# Side-chain swaps in a minibinder against Pediococcus argentinicus acetyl-CoA carboxylase

Target, acetyl-CoA carboxylase (possibly a single domain): MNDDISIIWGRVEQLFKHKYQTMYWIEVYNDRFDDTYNFFFYAKEKFGRQRSIPLHTVKDYHLEHLEGIIDELKKRTQLTIKFGGFDKLYWPKSQKLIQRKASEVE

Starting binder: GNYYYDLSDRQKEILAEVFYEQVREFGGDAQKIYKETLRRFLKAVGASPSDEDLVAHAKKNIIFLFDAAQ

Computed backbone of the complex, before any changes:
Amino acid sequence: MNDDISIIWGRVEQLFKHKYQTMYWIEVYNDRFDDTYNFFFYAKEKFGRQRSIPLHTVKDYHLEHLEGIIDELKKRTQLTIKFGGFDKLYWPKSQKLIQRKASEVE
Amino acid sequence: GNYYYDLSDRQKEILAEVFYEQVREFGGDAQKIYKETLRRFLKAVGASPSDEDLVAHAKKNIIFLFDAAQ
């Protein structure tokens, strides 16, 4: 846990340049084939191409471990975190549905 | 700083073509389809498995193709 969040946050700090008119967010993918959680950092300038960069691959494939990483990440950044490949899964501690996108509000 | 891009539209087309070839060859063996799709895609675009960023994006897109195929 500590190694994963330290790596992810360290890279986010390096990549998050706070540029004017630029949207930044994080995406997390459930790789059920390699049993990993894959983190990506995204940047989209208003008049530019969307960019993505791999942040880190979490090999401790337990959803409770991932939930701990996400909770810690939310304490350190206000960046939106989006989820892919977690369809119909719930966070084991909070018991909340894992949202595919931050803008998915029912 | 420099940011990397997701797969280009052409690379996504090549990946999809390779993916469906593996589905036809290996059927319901999802793990083998995944591994062979990645390997053959990298060969098709002339990329090394050591290109970690390209590999990461290819893996993400293969997962997406599996979800779309269901």

None of these binders has been made or tested; all structures and binding effects are predictions.

## 1. Positions 30 and 56

According to the prediction, A to E at position 30 plus A to L at position 56 makes the binder far better at holding the target. In helix 2, E30 gains a salt bridge to target R32, while binder D67 loses its own. In helix 3, L56 keeps alanine's packing against target F40 and P54 and also reaches N38, plausibly filling that surface better. Either swap could be responsible, and both carry forward.

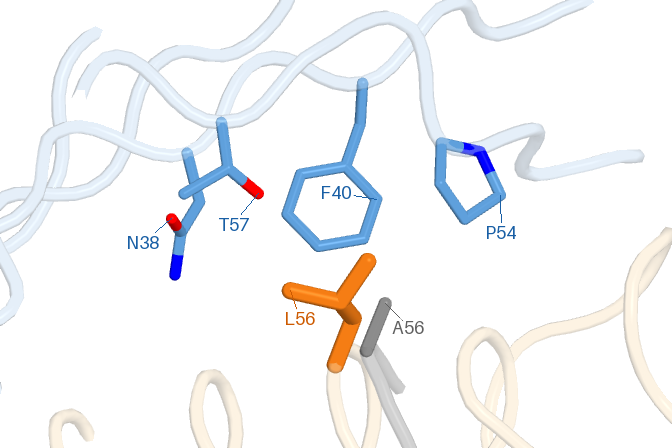
A to L at position 56 near target N38, F40 and P54, with the old side chain gray, the new one orange and target residues blue. The close-ups each come from a single predicted structure, whose polar contacts are dashed; only those that persist from model to model count as bonds in the text.

## 2. Positions 34, 53 and 60

The variant with Y to W at position 34, D to K at position 53 and K to E at position 60 is predicted to bind far less avidly than the best design so far. W34 loses tyrosine's hydrogen bonds to target D31 and D34. E60 puts a negative charge near target E27, where it may be repelled. K53 still rests against target P54. None is kept.

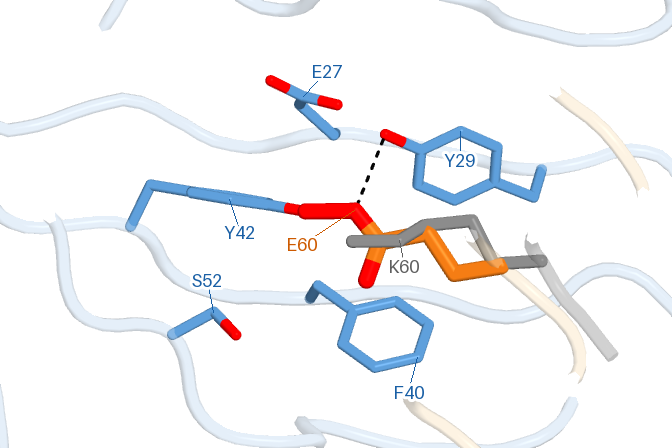
K to E at position 60, with target E27, Y29, F40 and Y42.

## 3. Positions 30, 56 and 57

With E to Q at position 30, L to F at position 56 and H to K at position 57, the modelled binder appears to bind much less tightly. No reliable pose emerges, so the new contacts are unknown. The swaps remove the charge that pairs with target R32, add bulk beside target F40, and replace a histidine that hydrogen-bonds to target S52. All are dropped.

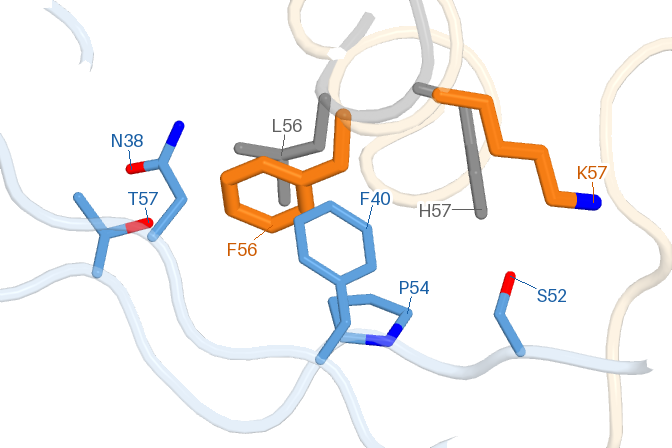
L to F at position 56 and H to K at position 57, near target F40, S52 and P54.

## 4. Positions 30 and 56

If E to K at position 30 and L to W at position 56 are applied, predicted binding drops sharply. Again the binder cannot be placed with confidence. Lysine may repel target R32, and tryptophan may be too large for leucine's spot on target N38, F40 and P54. E30 and L56 stay.

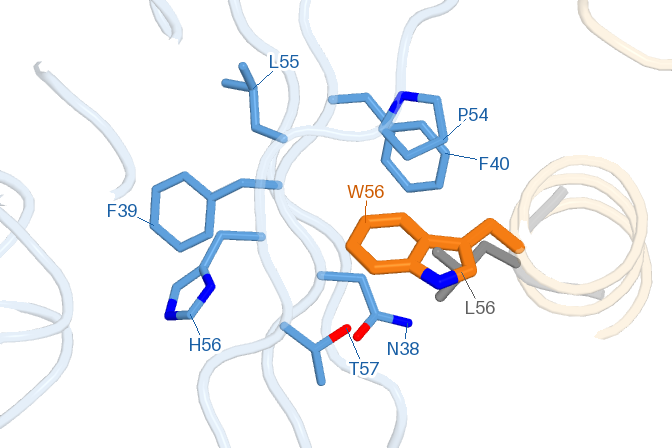
L to W at position 56, with target N38, F40 and P54.

## 5. Positions 4, 59 and 63

Together, Y to T at position 4, K to Q at position 59 and I to P at position 63 are expected to weaken the complex greatly. The pose is uncertain. Glutamine cannot reproduce K59's salt bridge to target D34, and proline may distort helix 3 where I63 meets target D31. The variant is discarded.

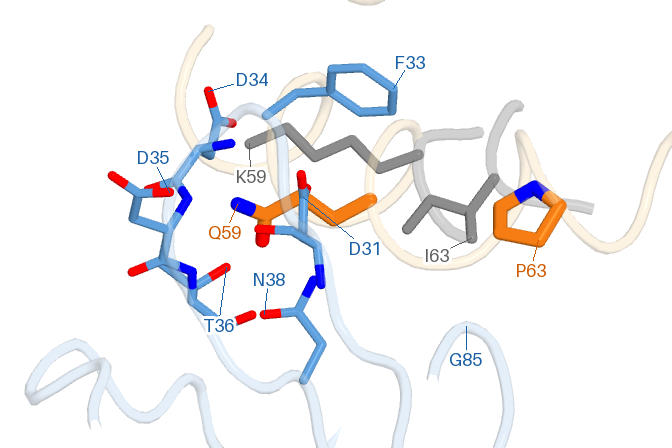
I to P at position 63 and K to Q at position 59, overlaid on the earlier design's pose near target D31, F33 and D34.

## 6. Positions 3 and 67

The prediction is that Y to S at position 3 plus D to E at position 67 makes the binder better at holding the target. Loop position 3 only grazes the target with either residue. E67, one carbon longer than aspartate, turns a marginal contact into a hydrogen bond with the backbone of target G85, which may explain the gain. Both carry forward.

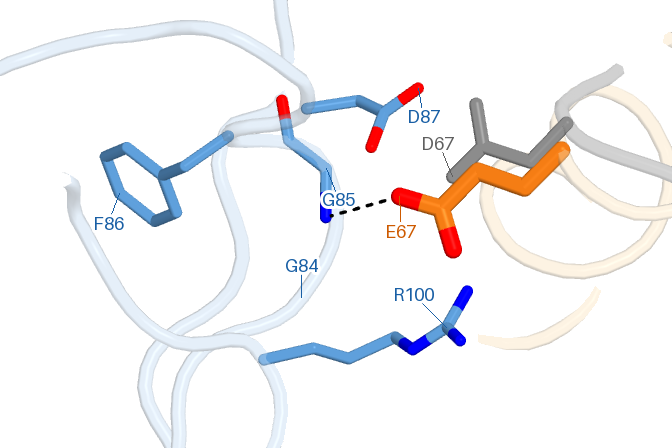
D to E at position 67, beside target G85, F86 and D87.

## 7. Positions 53 and 66

The variant with D to N at position 53 and F to E at position 66 is predicted to bind less avidly than the best design so far. N53 still contacts target P54. E66 gains a salt bridge to target R32, but gives target F33 a charged neighbor in place of an aromatic ring, probably a poor trade. Binder E67 also ends up near the like charge of target D87. Neither swap stays.

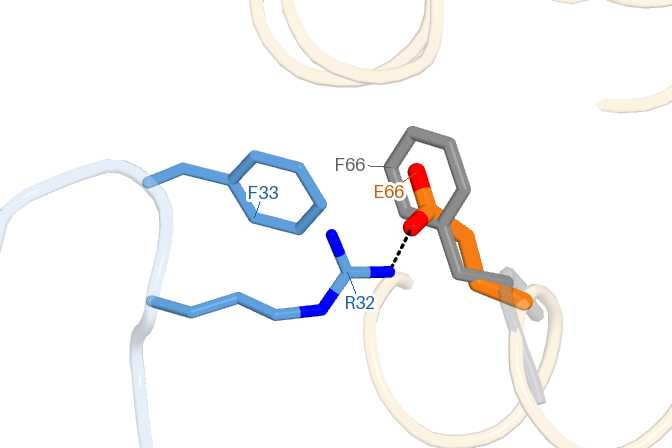
F to E at position 66, with target R32 and F33.

## 8. Positions 30 and 67

With E to A at position 30 and E to N at position 67, the binder is expected to bind less tightly. The salt bridge to target R32 and the hydrogen bond to target G85 both disappear, and the shorter replacements hardly reach the target. Either loss could matter, and both glutamates are retained.

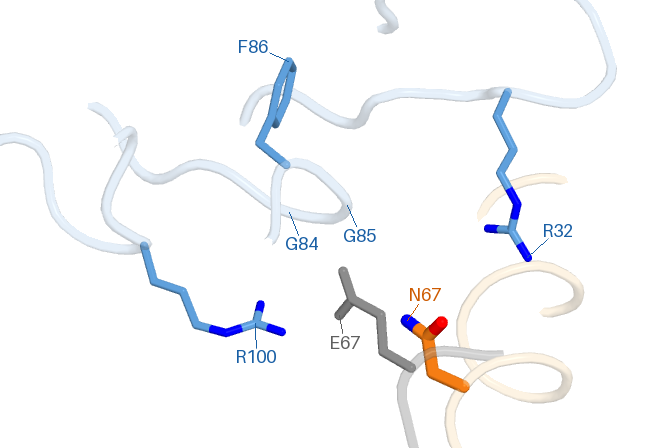
E to N at position 67, near target R32 and G85.

## 9. Positions 34, 59 and 66

Apply Y to K at position 34, K to N at position 59 and F to Y at position 66, and predicted binding falls steeply. There is no dependable pose to inspect. All three original residues contact the target's D31 to D34 stretch, so changing them together may undo that anchor. The best design so far stands.

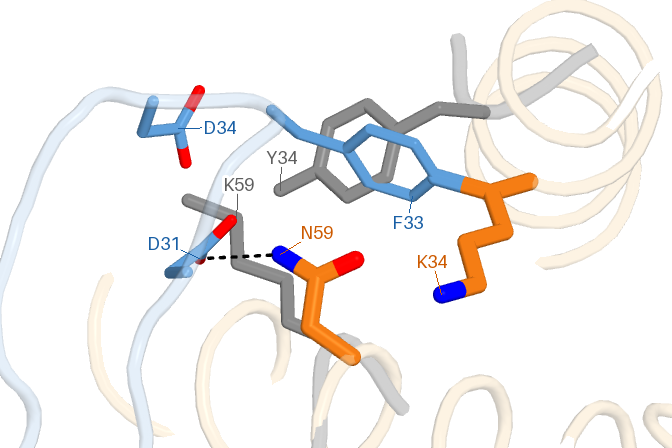
Y to K at position 34 and K to N at position 59, near target D31, F33 and D34.

## 10. Positions 53 and 60

Combining D to I at position 53 with K to Y at position 60 is expected to weaken the complex. I53 keeps the contact with target P54. Y60 hydrogen-bonds to target E27 but gives up lysine's packing on target F40 and its bonds to Y42 and S52. Perhaps the rigid ring cannot follow lysine's path across these strands. Both are dropped.

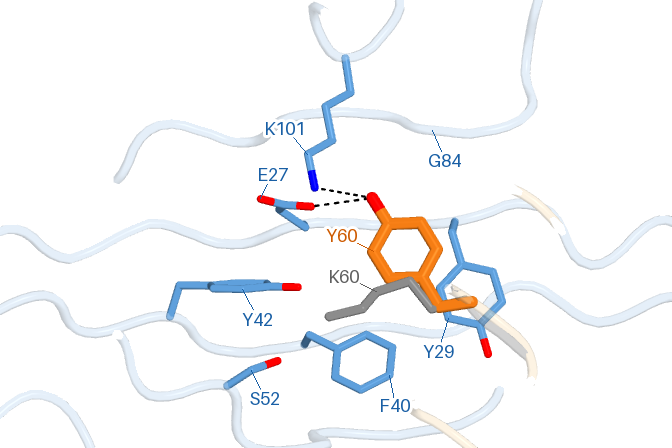
K to Y at position 60, with target E27, F40, Y42 and S52.

## 11. Positions 4, 54 and 64

According to the prediction, Y to D at position 4, L to F at position 54 and F to I at position 64 improve the binder's hold. D4 replaces packing against target R51 with a salt bridge and preserves the backbone hydrogen bond to target S52. I64 packs against target Y29, where phenylalanine had no stable contact. Either could help, while binder position 54 has no lasting target contact before or after. All three carry forward.

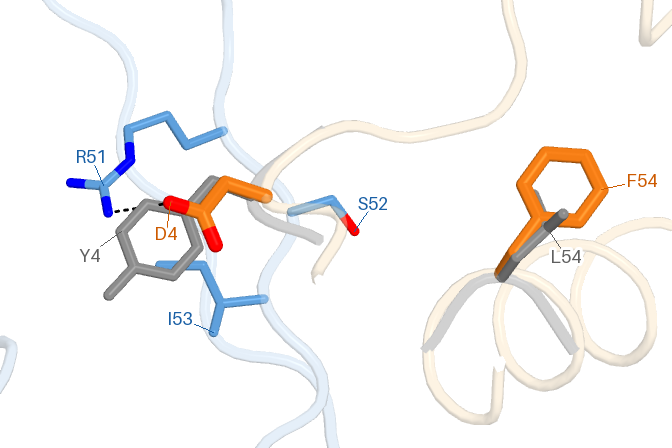
Y to D at position 4 and L to F at position 54, with target R51, S52 and I53.

## 12. Positions 5, 30 and 63

The variant with Y to F at position 5, E to L at position 30 and I to A at position 63 is predicted to bind far less avidly than the best design so far. F5 packs much as tyrosine does. L30 trades the salt bridge with target R32 for contact with F33. A63 loses target Y29 and D31, and binder I64 loses Y29 too, suggesting that this part of helix 3 needs bulk to stay seated. None is kept.

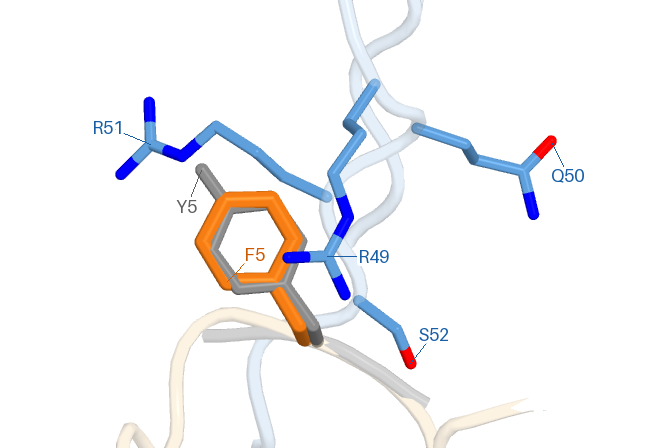
Y to F at position 5, against target R49, Q50 and R51.

## 13. Positions 31, 53 and 59

With Q to V at position 31, D to Y at position 53 and K to H at position 59, the modelled binder appears to bind much less tightly. Valine cannot make Q31's hydrogen bond to the target F33 backbone. H59, probably uncharged, exchanges the salt bridge with target D34 for a hydrogen bond to D31. Y53's new bond to target R11 apparently does not compensate, and the variant is set aside.

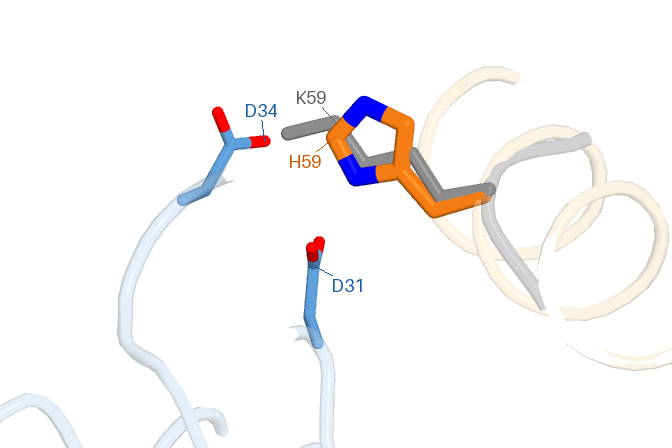
K to H at position 59, with target D31 and D34.

## 14. Positions 5, 34 and 60

If Y to M at position 5, Y to K at position 34 and K to R at position 60 are applied, predicted binding goes down. R60 preserves lysine's contacts, so suspicion falls more on the others. K34 forms a salt bridge with target D34 but loses the bond to target D31. M5 gains a backbone bond to target S52 but stops packing on Q50 and R51. None carries forward.

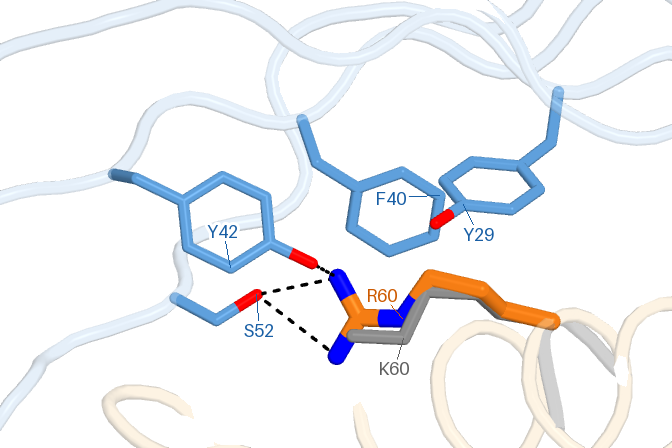
K to R at position 60, with target Y29, F40, Y42 and S52.

## 15. Positions 30, 64 and 67

Together, E to Y at position 30, I to R at position 64 and E to D at position 67 are expected to leave the complex about as strong. R64 adds a salt bridge to target E27 and hydrogen bonds to Y29 and Y42. That may offset Y30 losing target R32, and D67 sitting near the like charge of target D87, though still bonded to G85. The best design so far is unchanged.

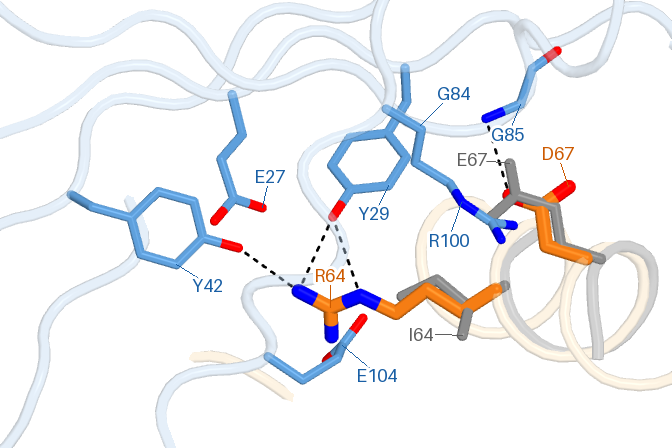
E to D at position 67 and I to R at position 64, near target E27, Y29, Y42 and G85.

## 16. Positions 4 and 5

In the prediction, D to E at position 4 plus Y to D at position 5 leaves the binder about equally good at holding the target. E4 loses the salt bridge to target R51 and the backbone bond to S52, and D5 gives up tyrosine's packing on target R49, Q50 and R51. The contacts do not explain why this costs so little. Neither swap is adopted.

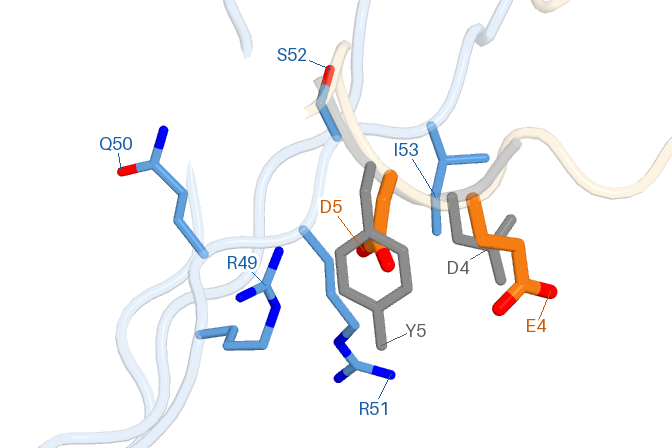
Y to D at position 5 and D to E at position 4, along target R49 to I53.

## What this target wants

The best design overall is variant 11, which includes the swaps from variants 1 and 6 and is predicted to bind far better than the starting binder.

Final binder: GNSDYDLSDRQKEILAEVFYEQVREFGGDEQKIYKETLRRFLKAVGASPSDEDFVLHAKKNIIILFEAAQ

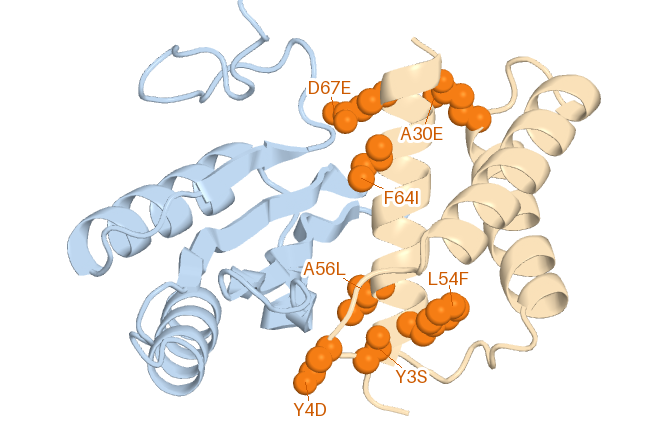
The final complex, with the target pale blue, the binder pale orange and side chains that differ from the start as orange spheres.

Because every variant combines swaps, preferences at single positions are inferences. Along the target's strands, the predictions favor medium-sized hydrophobic side chains from helix 3: L56 on target F40 and P54, and I63 and I64 on target Y29. Between them, binder H57 and K60 supply both packing and hydrogen bonds, to target S52 and, for the lysine, Y42.

Around target D31 to D34, they favor binder Q31 and Y34 as hydrogen-bond partners, K59 as a positive charge for target D34, and an aromatic F66 against target F33. Acidic side chains suit the edges: binder E30 for target R32, E67 for the target G85 backbone, and D4 for target R51. These look more negotiable, since variants 15 and 16 alter them with little predicted change.

The predictions argue against large aromatics at binder position 56, proline or alanine at 63, an acid at 60 near target E27, and replacing Y34 or K59. A new salt bridge, as in variants 7 and 14, is no guarantee of better predicted binding when it costs existing interactions.